Engineer: The target is an archaeal ArsR family transcriptional regulator: MQRKKYHPDAYLERKRNVIRGLKARTKILEVMGRANALTIKEVSGLAVLSYSTSRHHLRLLEDEQIVKRKGKRPYKWKITGKGQKRLNQLS

The starting design is a 79-residue minibinder: QENPYNLTLEDAEEMLSEYGGDEGILKFAKILEKNGNLTPEEVKKIWEEIFGQPPPDAEQDPNFLIVLAEIAKEIAKQQ

The predicted pose of the binder on its target:
């Protein structure tokens, strides 16, 4: 049931968008939207998600260029310009 | 429930760097390589000894820690 609004950038183009994944990516994007850049450990703590879940979804978002990691490890992750403009409810 | 992590060497290095930097990564990897096949509890003990804090997700997903340990062994081999 897709009646509840999720973050527009939580919807992936190349993956199935199941509710559990949409919820996790929404939490991640919301915490990242309030910060300049975050490590995975910081995202995990702020979004209240496991490290492995946070890493998994950050990688999925990165594969579609919605987020990017910067610097040297531990990398800081941030939302891209593409992530701010993506449409998600076209069908 | 079958959730492959798709953890790469780069991901493992990133994760480990949050706990102990590049030196911690190498120390953890070398100890794991030397000891062969370890149980999740053995990996957890080594992690806590090296990094001074519990590994992430250890209680909710011990398999994640084992996969990370296997990848860390590969980091040591690339040195």
């Amino acid at each position: 049931m897709q009646r509840k609004k999720y973050h527009p950038d939580a919807y992936l183009e190349r993956k199935r968008n199941v509710i559990r994944g949409l919820k996790a990516r929404t939490k991640i994007l919301e915490v990242m939207g309030r910060a300049n850049a975050l490590t995975i450990k910081e995202v995990s703590g702020l979004a209240v998600l496991s490290y492995s879940t946070s890493r998994h979804h950050l990688r999925l978002l990165e594969d579609e260029q919605i987020v990017k990691r910067k610097g040297k490890r531990p990398y800081k992750w941030k939302i891209t310009g593409k992530g701010q403009k993506r449409l998600n409810q076209l069908s | 429930q079958e959730n492959p992590y798709n953890l790469t060497l780069e991901d493992a290095e990133e994760m480990l760097s949050e706990y102990g930097g590049d030196e911690g990564i190498l120390k953890f990897a070398k100890i794991l390589e030397k000891n062969g096949n370890l149980t999740p509890e053995e990996v957890k003990k080594i992690w806590e000894e090296i990094f001074g804090q519990p590994p992430p997700d250890a209680e909710q997903d011990p398999n994640f820690l084992i996969v990370l340990a296997e990848i860390a062994k590969e980091i040591a081999k690339q040195q």

Where do they meet?

Analyst: All structures and binding outcomes here are computed predictions, not measurements. The binder's first helix lies against a basic surface, with D11 pairing with target R55 and R59, E13 with target R73, and E14 with target R69. Binder M15 and E18 meet target Y51, while a later binder loop reaches target S50, Y51 and S52. This design is our reference until a variant improves on it.

Engineer: How would you characterise the impact of M15->W/P56->W on the bound state?

Analyst: It is predicted to be destabilised. Binder M15, in helix 1, and P56, in the loop, both rest against target Y51. The variant has no reliable placement. Two indole rings may crowd that tyrosine, but their effects cannot be separated.

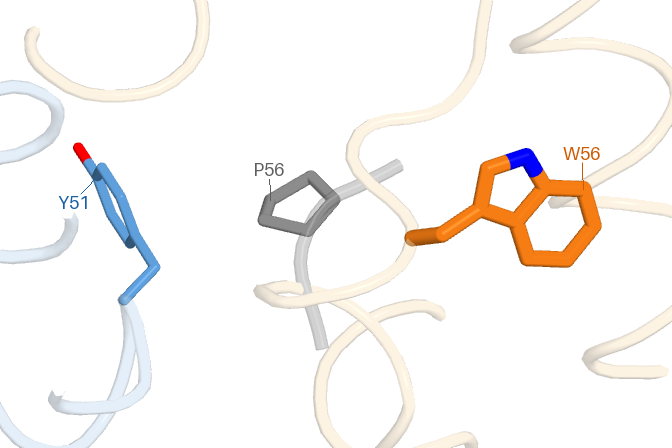
P56->W is overlaid on the reference pose near target Y51, with the old side chain gray, the new one orange and the target blue. Each close-up shows one of several predicted models, with close polar atoms joined by dashes; the description keeps to bonds found in a majority of the models.

Engineer: Tell me what E18->W does to affinity for the target.

Analyst: It sharply lowers predicted affinity. Binder E18 hydrogen-bonds to target T39, Y51 and the backbone of K41, and lies against K41 and P74. Tryptophan's position is uncertain, but it probably cannot replace a carboxylate that accepts hydrogen bonds in this polar spot.

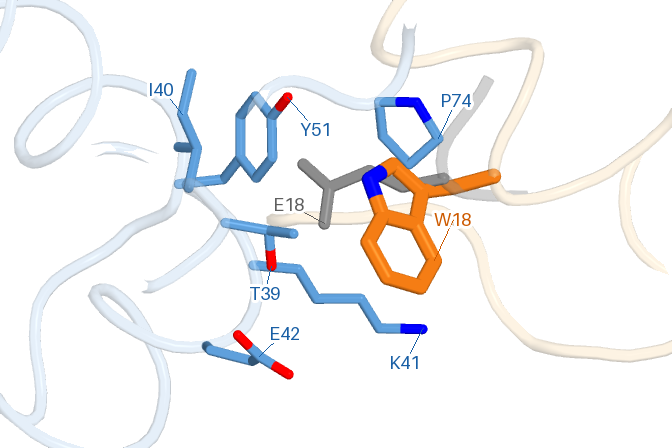
E18->W is shown among target T39, I40, K41, Y51 and P74.

Engineer: Is E18->K harmful or helpful to the complex?

Analyst: Very harmful, in the prediction, with no dependable bound arrangement. Lysine is long and flexible like glutamate, but its amine cannot accept a backbone hydrogen bond, and it would bring positive charge beside target K41.

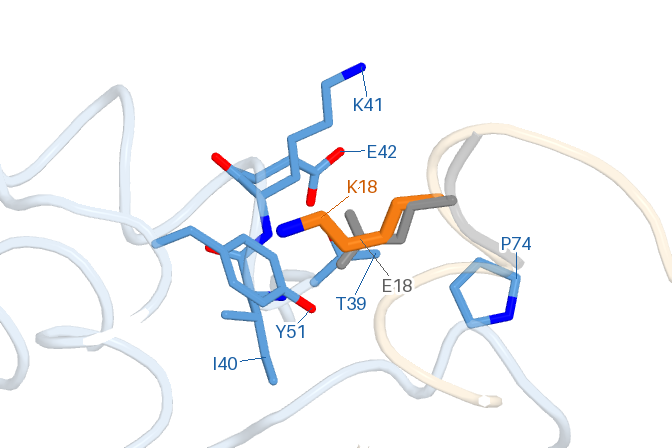
E18->K is overlaid on the reference pose near target T39, K41 and Y51.

Engineer: Is binding enhanced by D57->Y?

Analyst: No, predicted binding is diminished. In the binder's loop, D57 hydrogen-bonds to the backbone of target Y51 and S52 and to the S52 side chain. Tyrosine's contacts are unresolved; its ring may be too bulky there.

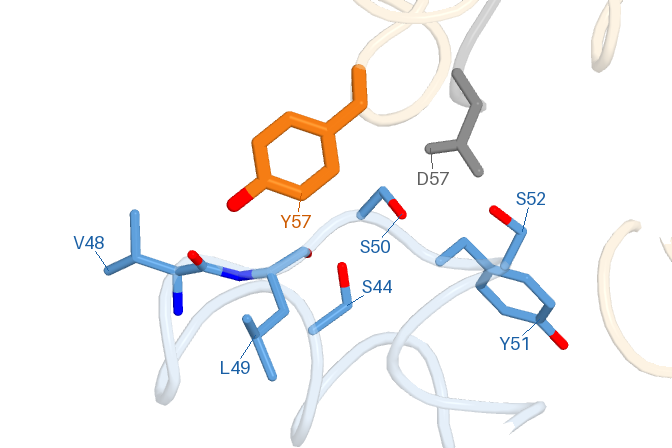
D57->Y is shown beside target S50, Y51 and S52.

Engineer: How does Y5->E/D57->I affect the bound state?

Analyst: The modelled bound state is stabilised, and this becomes the reference. The backbone bond from binder loop residue Y5 to target R55 disappears, as do D57's bonds, and neither new residue keeps a lasting contact. Binder L7, Q53 and P56 also lose contacts. However, binder E59 now hydrogen-bonds to the backbone and side chain of target S52, and binder E18 to the backbone of target I40. The loop may settle better with E59 as its anchor, though this variant cannot apportion credit.

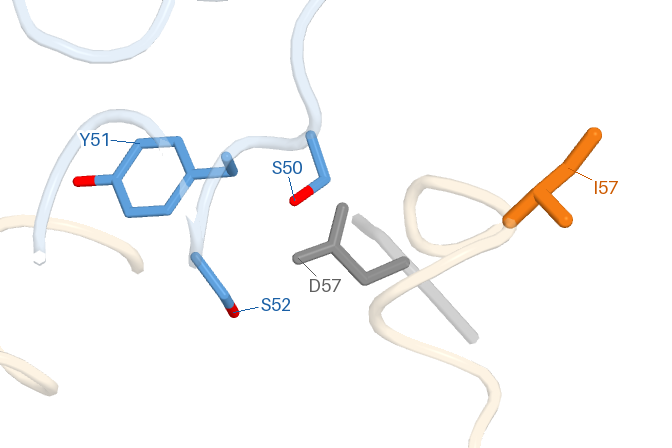
D57->I is shown beside target S50, Y51 and S52.

Engineer: What does Q1->M/E10->F do to affinity?

Analyst: Computed affinity drops steeply. Binder Q1, at the N terminus, has no persistent contact, whereas E10 in helix 1 forms a salt bridge with target R69. The variant cannot be placed reliably. Losing that charge pair is a plausible cause, but it is not isolated.

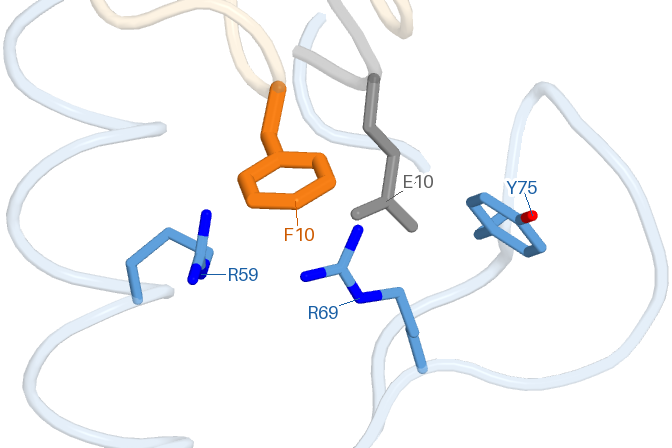
E10->F is overlaid on the reference pose near target R59, R69 and Y75.

Engineer: Does E14->K/I25->P help or harm the complex?

Analyst: It is predicted to harm it greatly, leaving no clear pose. Binder E14 pairs with target R69, hydrogen-bonds to W77 and lies against I40 and Y75. Binder I25, in helix 2, touches target R73. Lysine could repel the arginines and proline could disrupt the helix, so either may contribute.

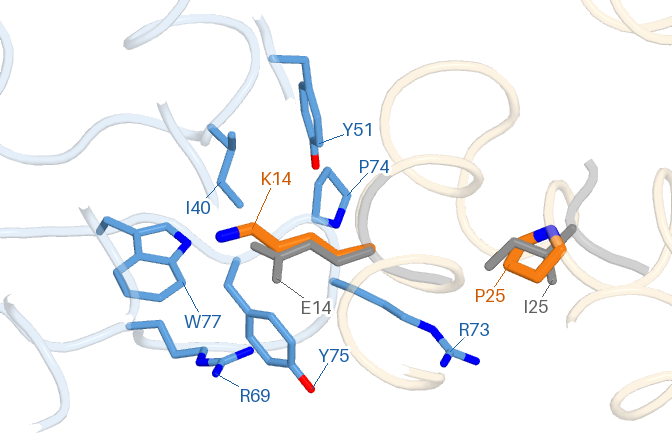
E14->K/I25->P is overlaid on the reference pose near target I40, R69, R73, Y75 and W77.

Engineer: Does Y19->W enhance binding?

Analyst: Yes, predicted binding is enhanced, and the substitution joins the reference. Binder Y19, in helix 1, leans on target K41. Tryptophan keeps that contact and also reaches target Y51, against which binder E18 now rests too. The larger ring seems to span the lysine's hydrocarbon stem and the tyrosine.

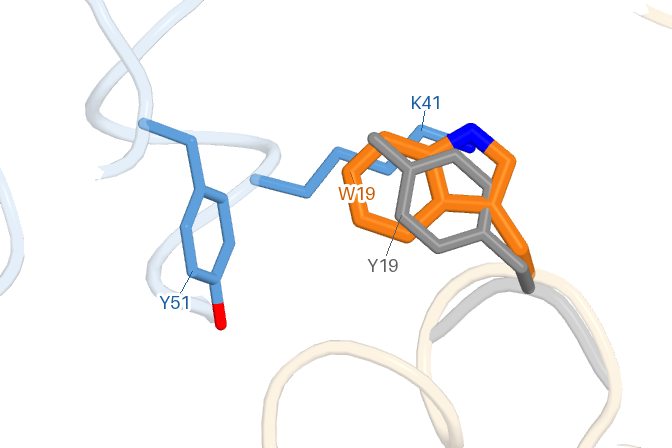
Y19->W is shown with target K41 and Y51.

Engineer: How would you characterise the impact of I57->D?

Analyst: The modelled complex is strongly destabilised. The restored aspartate regains its bonds to target Y51 and S52, and binder Q53 and P56 recover their contacts, but binder E59 loses its hold on target Y51 and S52. The two acids apparently compete for one site, and the arrangement using E59 is favored. So isoleucine matters here without steadily touching the target.

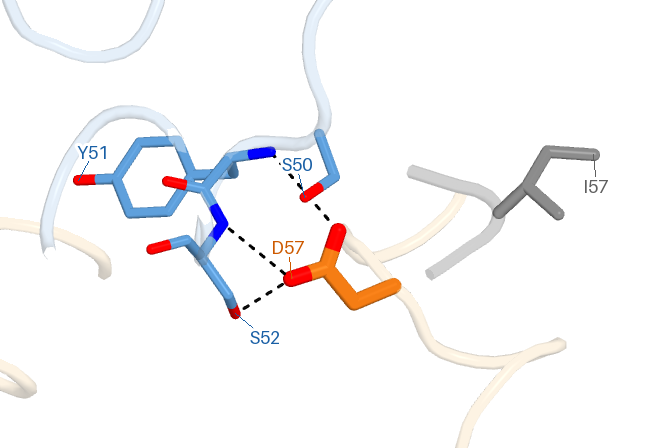
I57->D is shown near target S50, Y51 and S52, with the old binder overlaid on the new pose.

Engineer: Tell me what M15->L does to affinity.

Analyst: It greatly lowers expected affinity. Leucine still touches target Y51 and adds a backbone hydrogen bond to it, while binder A58 and E59 gain contacts. But binder E14 loses target I40 and W77, and binder E18 loses its hydrogen bond to target Y51. The branched side chain may shift helix 1 away from more valuable interactions.

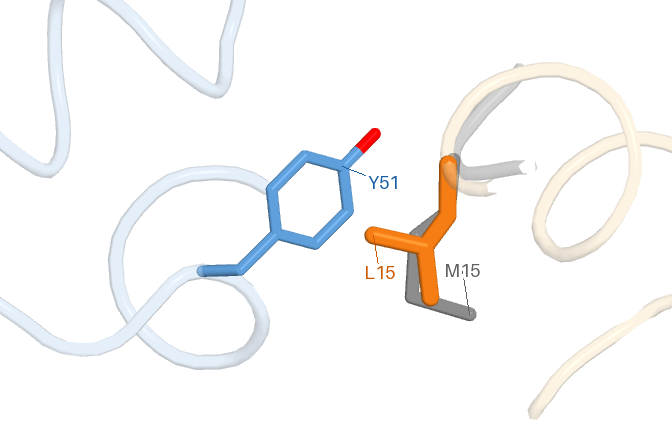
M15->L is shown against target Y51.

Engineer: Is G24->S/W47->F harmful or helpful?

Analyst: Very harmful, by prediction, and the pose is uncertain. Neither binder G24 in helix 2 nor W47 in helix 3 consistently touches the target, so contacts do not explain this. The binder's own fold may be disturbed.

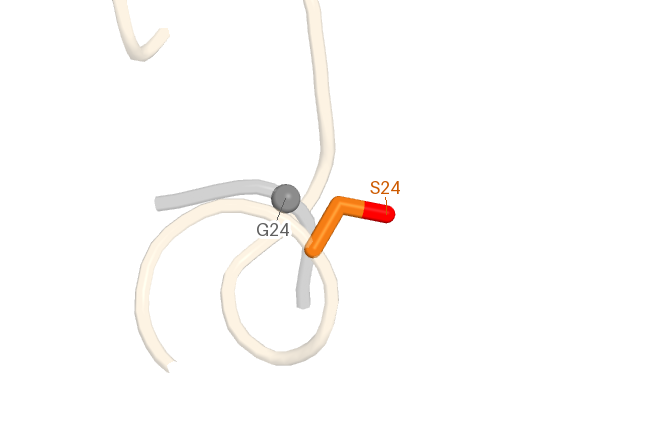
G24->S is overlaid on the reference pose, with no target residue near enough to draw.

Engineer: Is binding enhanced by E59->D?

Analyst: No, computed binding is much diminished. From its loop, binder E59 touches target Y51 and hydrogen-bonds to S52. The variant has no trustworthy pose. Aspartate keeps the charge but is one methylene shorter, suggesting that reach matters here.

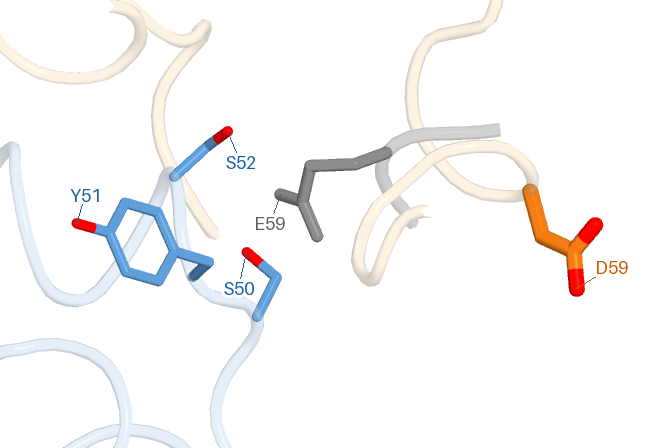
E59->D is overlaid on the reference pose near target S50, Y51 and S52.

Engineer: What is the impact of Q1->N/E18->D on the bound state?

Analyst: It is predicted to be stabilised, and both substitutions enter the reference. Binder Q1 by now hydrogen-bonds to target T53, a contact N1 gives up. Binder D18 keeps the bonds to target Y51 and the I40 and K41 backbone, touches T39 without bonding to it, and leaves P74. The shorter acid may fit more neatly, although neither substitution is seen alone.

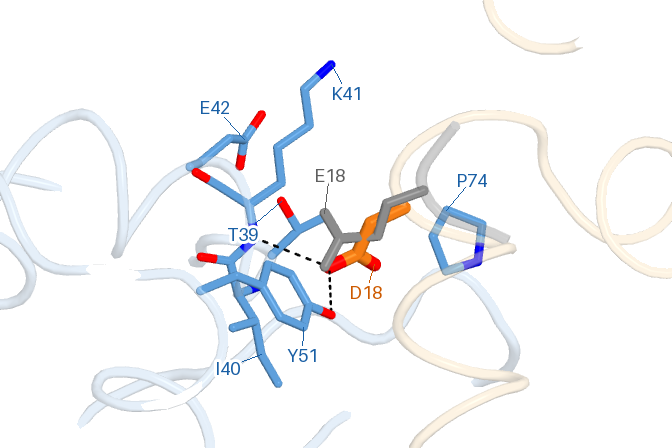
E18->D is shown among target T39, I40, K41, Y51 and P74.

Engineer: What does E2->H/W19->E do to affinity?

Analyst: Predicted affinity falls sharply, with no settled placement. Binder E2, in the N-terminal loop, forms a salt bridge with target R55, hydrogen-bonds to H56 and touches S52. Histidine would give up the charge pair, while glutamate at binder position 19 removes the ring covering target K41 and Y51. Either loss could matter.

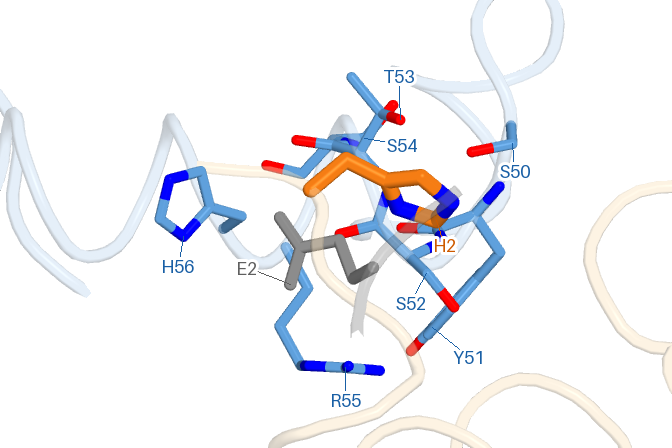
E2->H is overlaid on the reference pose near target S52, R55 and H56.

Engineer: Is E13->K/W19->Y helpful or harmful?

Analyst: The prediction is that it is very harmful, and the new contacts are unclear. Binder E13 pairs with target R73, which lysine would likely repel. Tyrosine at binder position 19 is already the less favored ring, lacking tryptophan's contact with target Y51, so both changes may contribute.

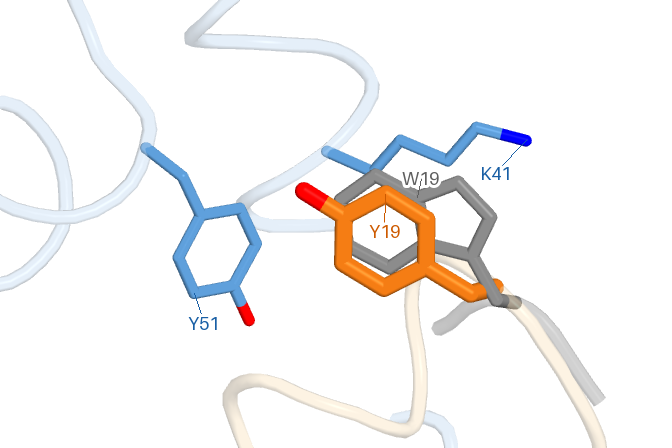
W19->Y is overlaid on the reference pose near target K41 and Y51.

Engineer: Does N1->H/W19->V enhance binding?

Analyst: No, modelled binding is greatly diminished, without a convincing pose. Binder N1 has no stable contact to lose, while valine is probably too small to span target K41 and Y51 as W19 does. That points toward position 19 without isolating it.

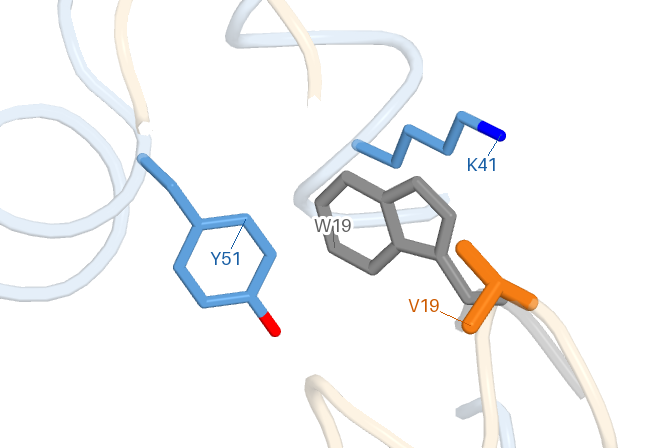
W19->V is shown with target K41 and Y51.

Engineer: Which design comes out best overall?

Analyst: The one carrying Q1->N/Y5->E/E18->D/Y19->W/D57->I. It is predicted to bind far better than the start, with a confidently modelled interface. Its sequence is: NENPENLTLEDAEEMLSDWGGDEGILKFAKILEKNGNLTPEEVKKIWEEIFGQPPPIAEQDPNFLIVLAEIAKEIAKQQ

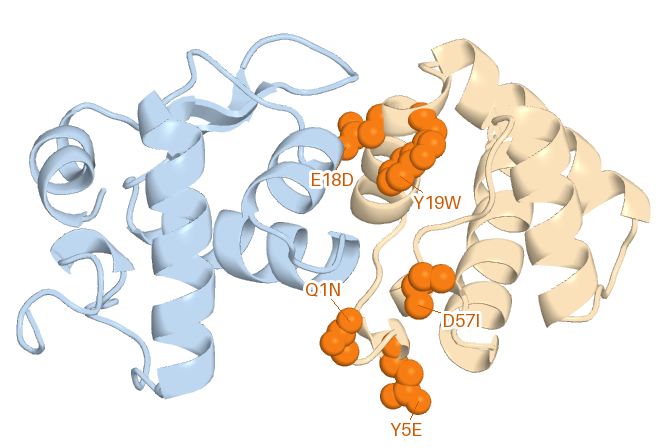
The final complex shows the target in pale blue and the binder in pale orange, with side chains that differ from the start as orange spheres.

Engineer: What does this target want from a binder?

Analyst: The predictions favor acids facing its arginines: binder E2 and D11 at target R55, D11 also at R59, binder E10 and E14 at target R69, and binder E13 and D22 at target R73. They also favor carboxylates of suitable length against the target's backbone, with aspartate or glutamate at binder position 18 for target I40 and K41, and glutamate at 59 for target S52. Around target Y51, they prefer flexible methionine at binder position 15, tryptophan at 19, and isoleucine over a competing aspartate at 57.

They disfavor replacing the interface acids with lysine or large aromatics, shortening binder E59, putting leucine at 15 and shrinking W19. Changes away from the interface, as at binder G24 and W47 together, can also be costly to predicted binding.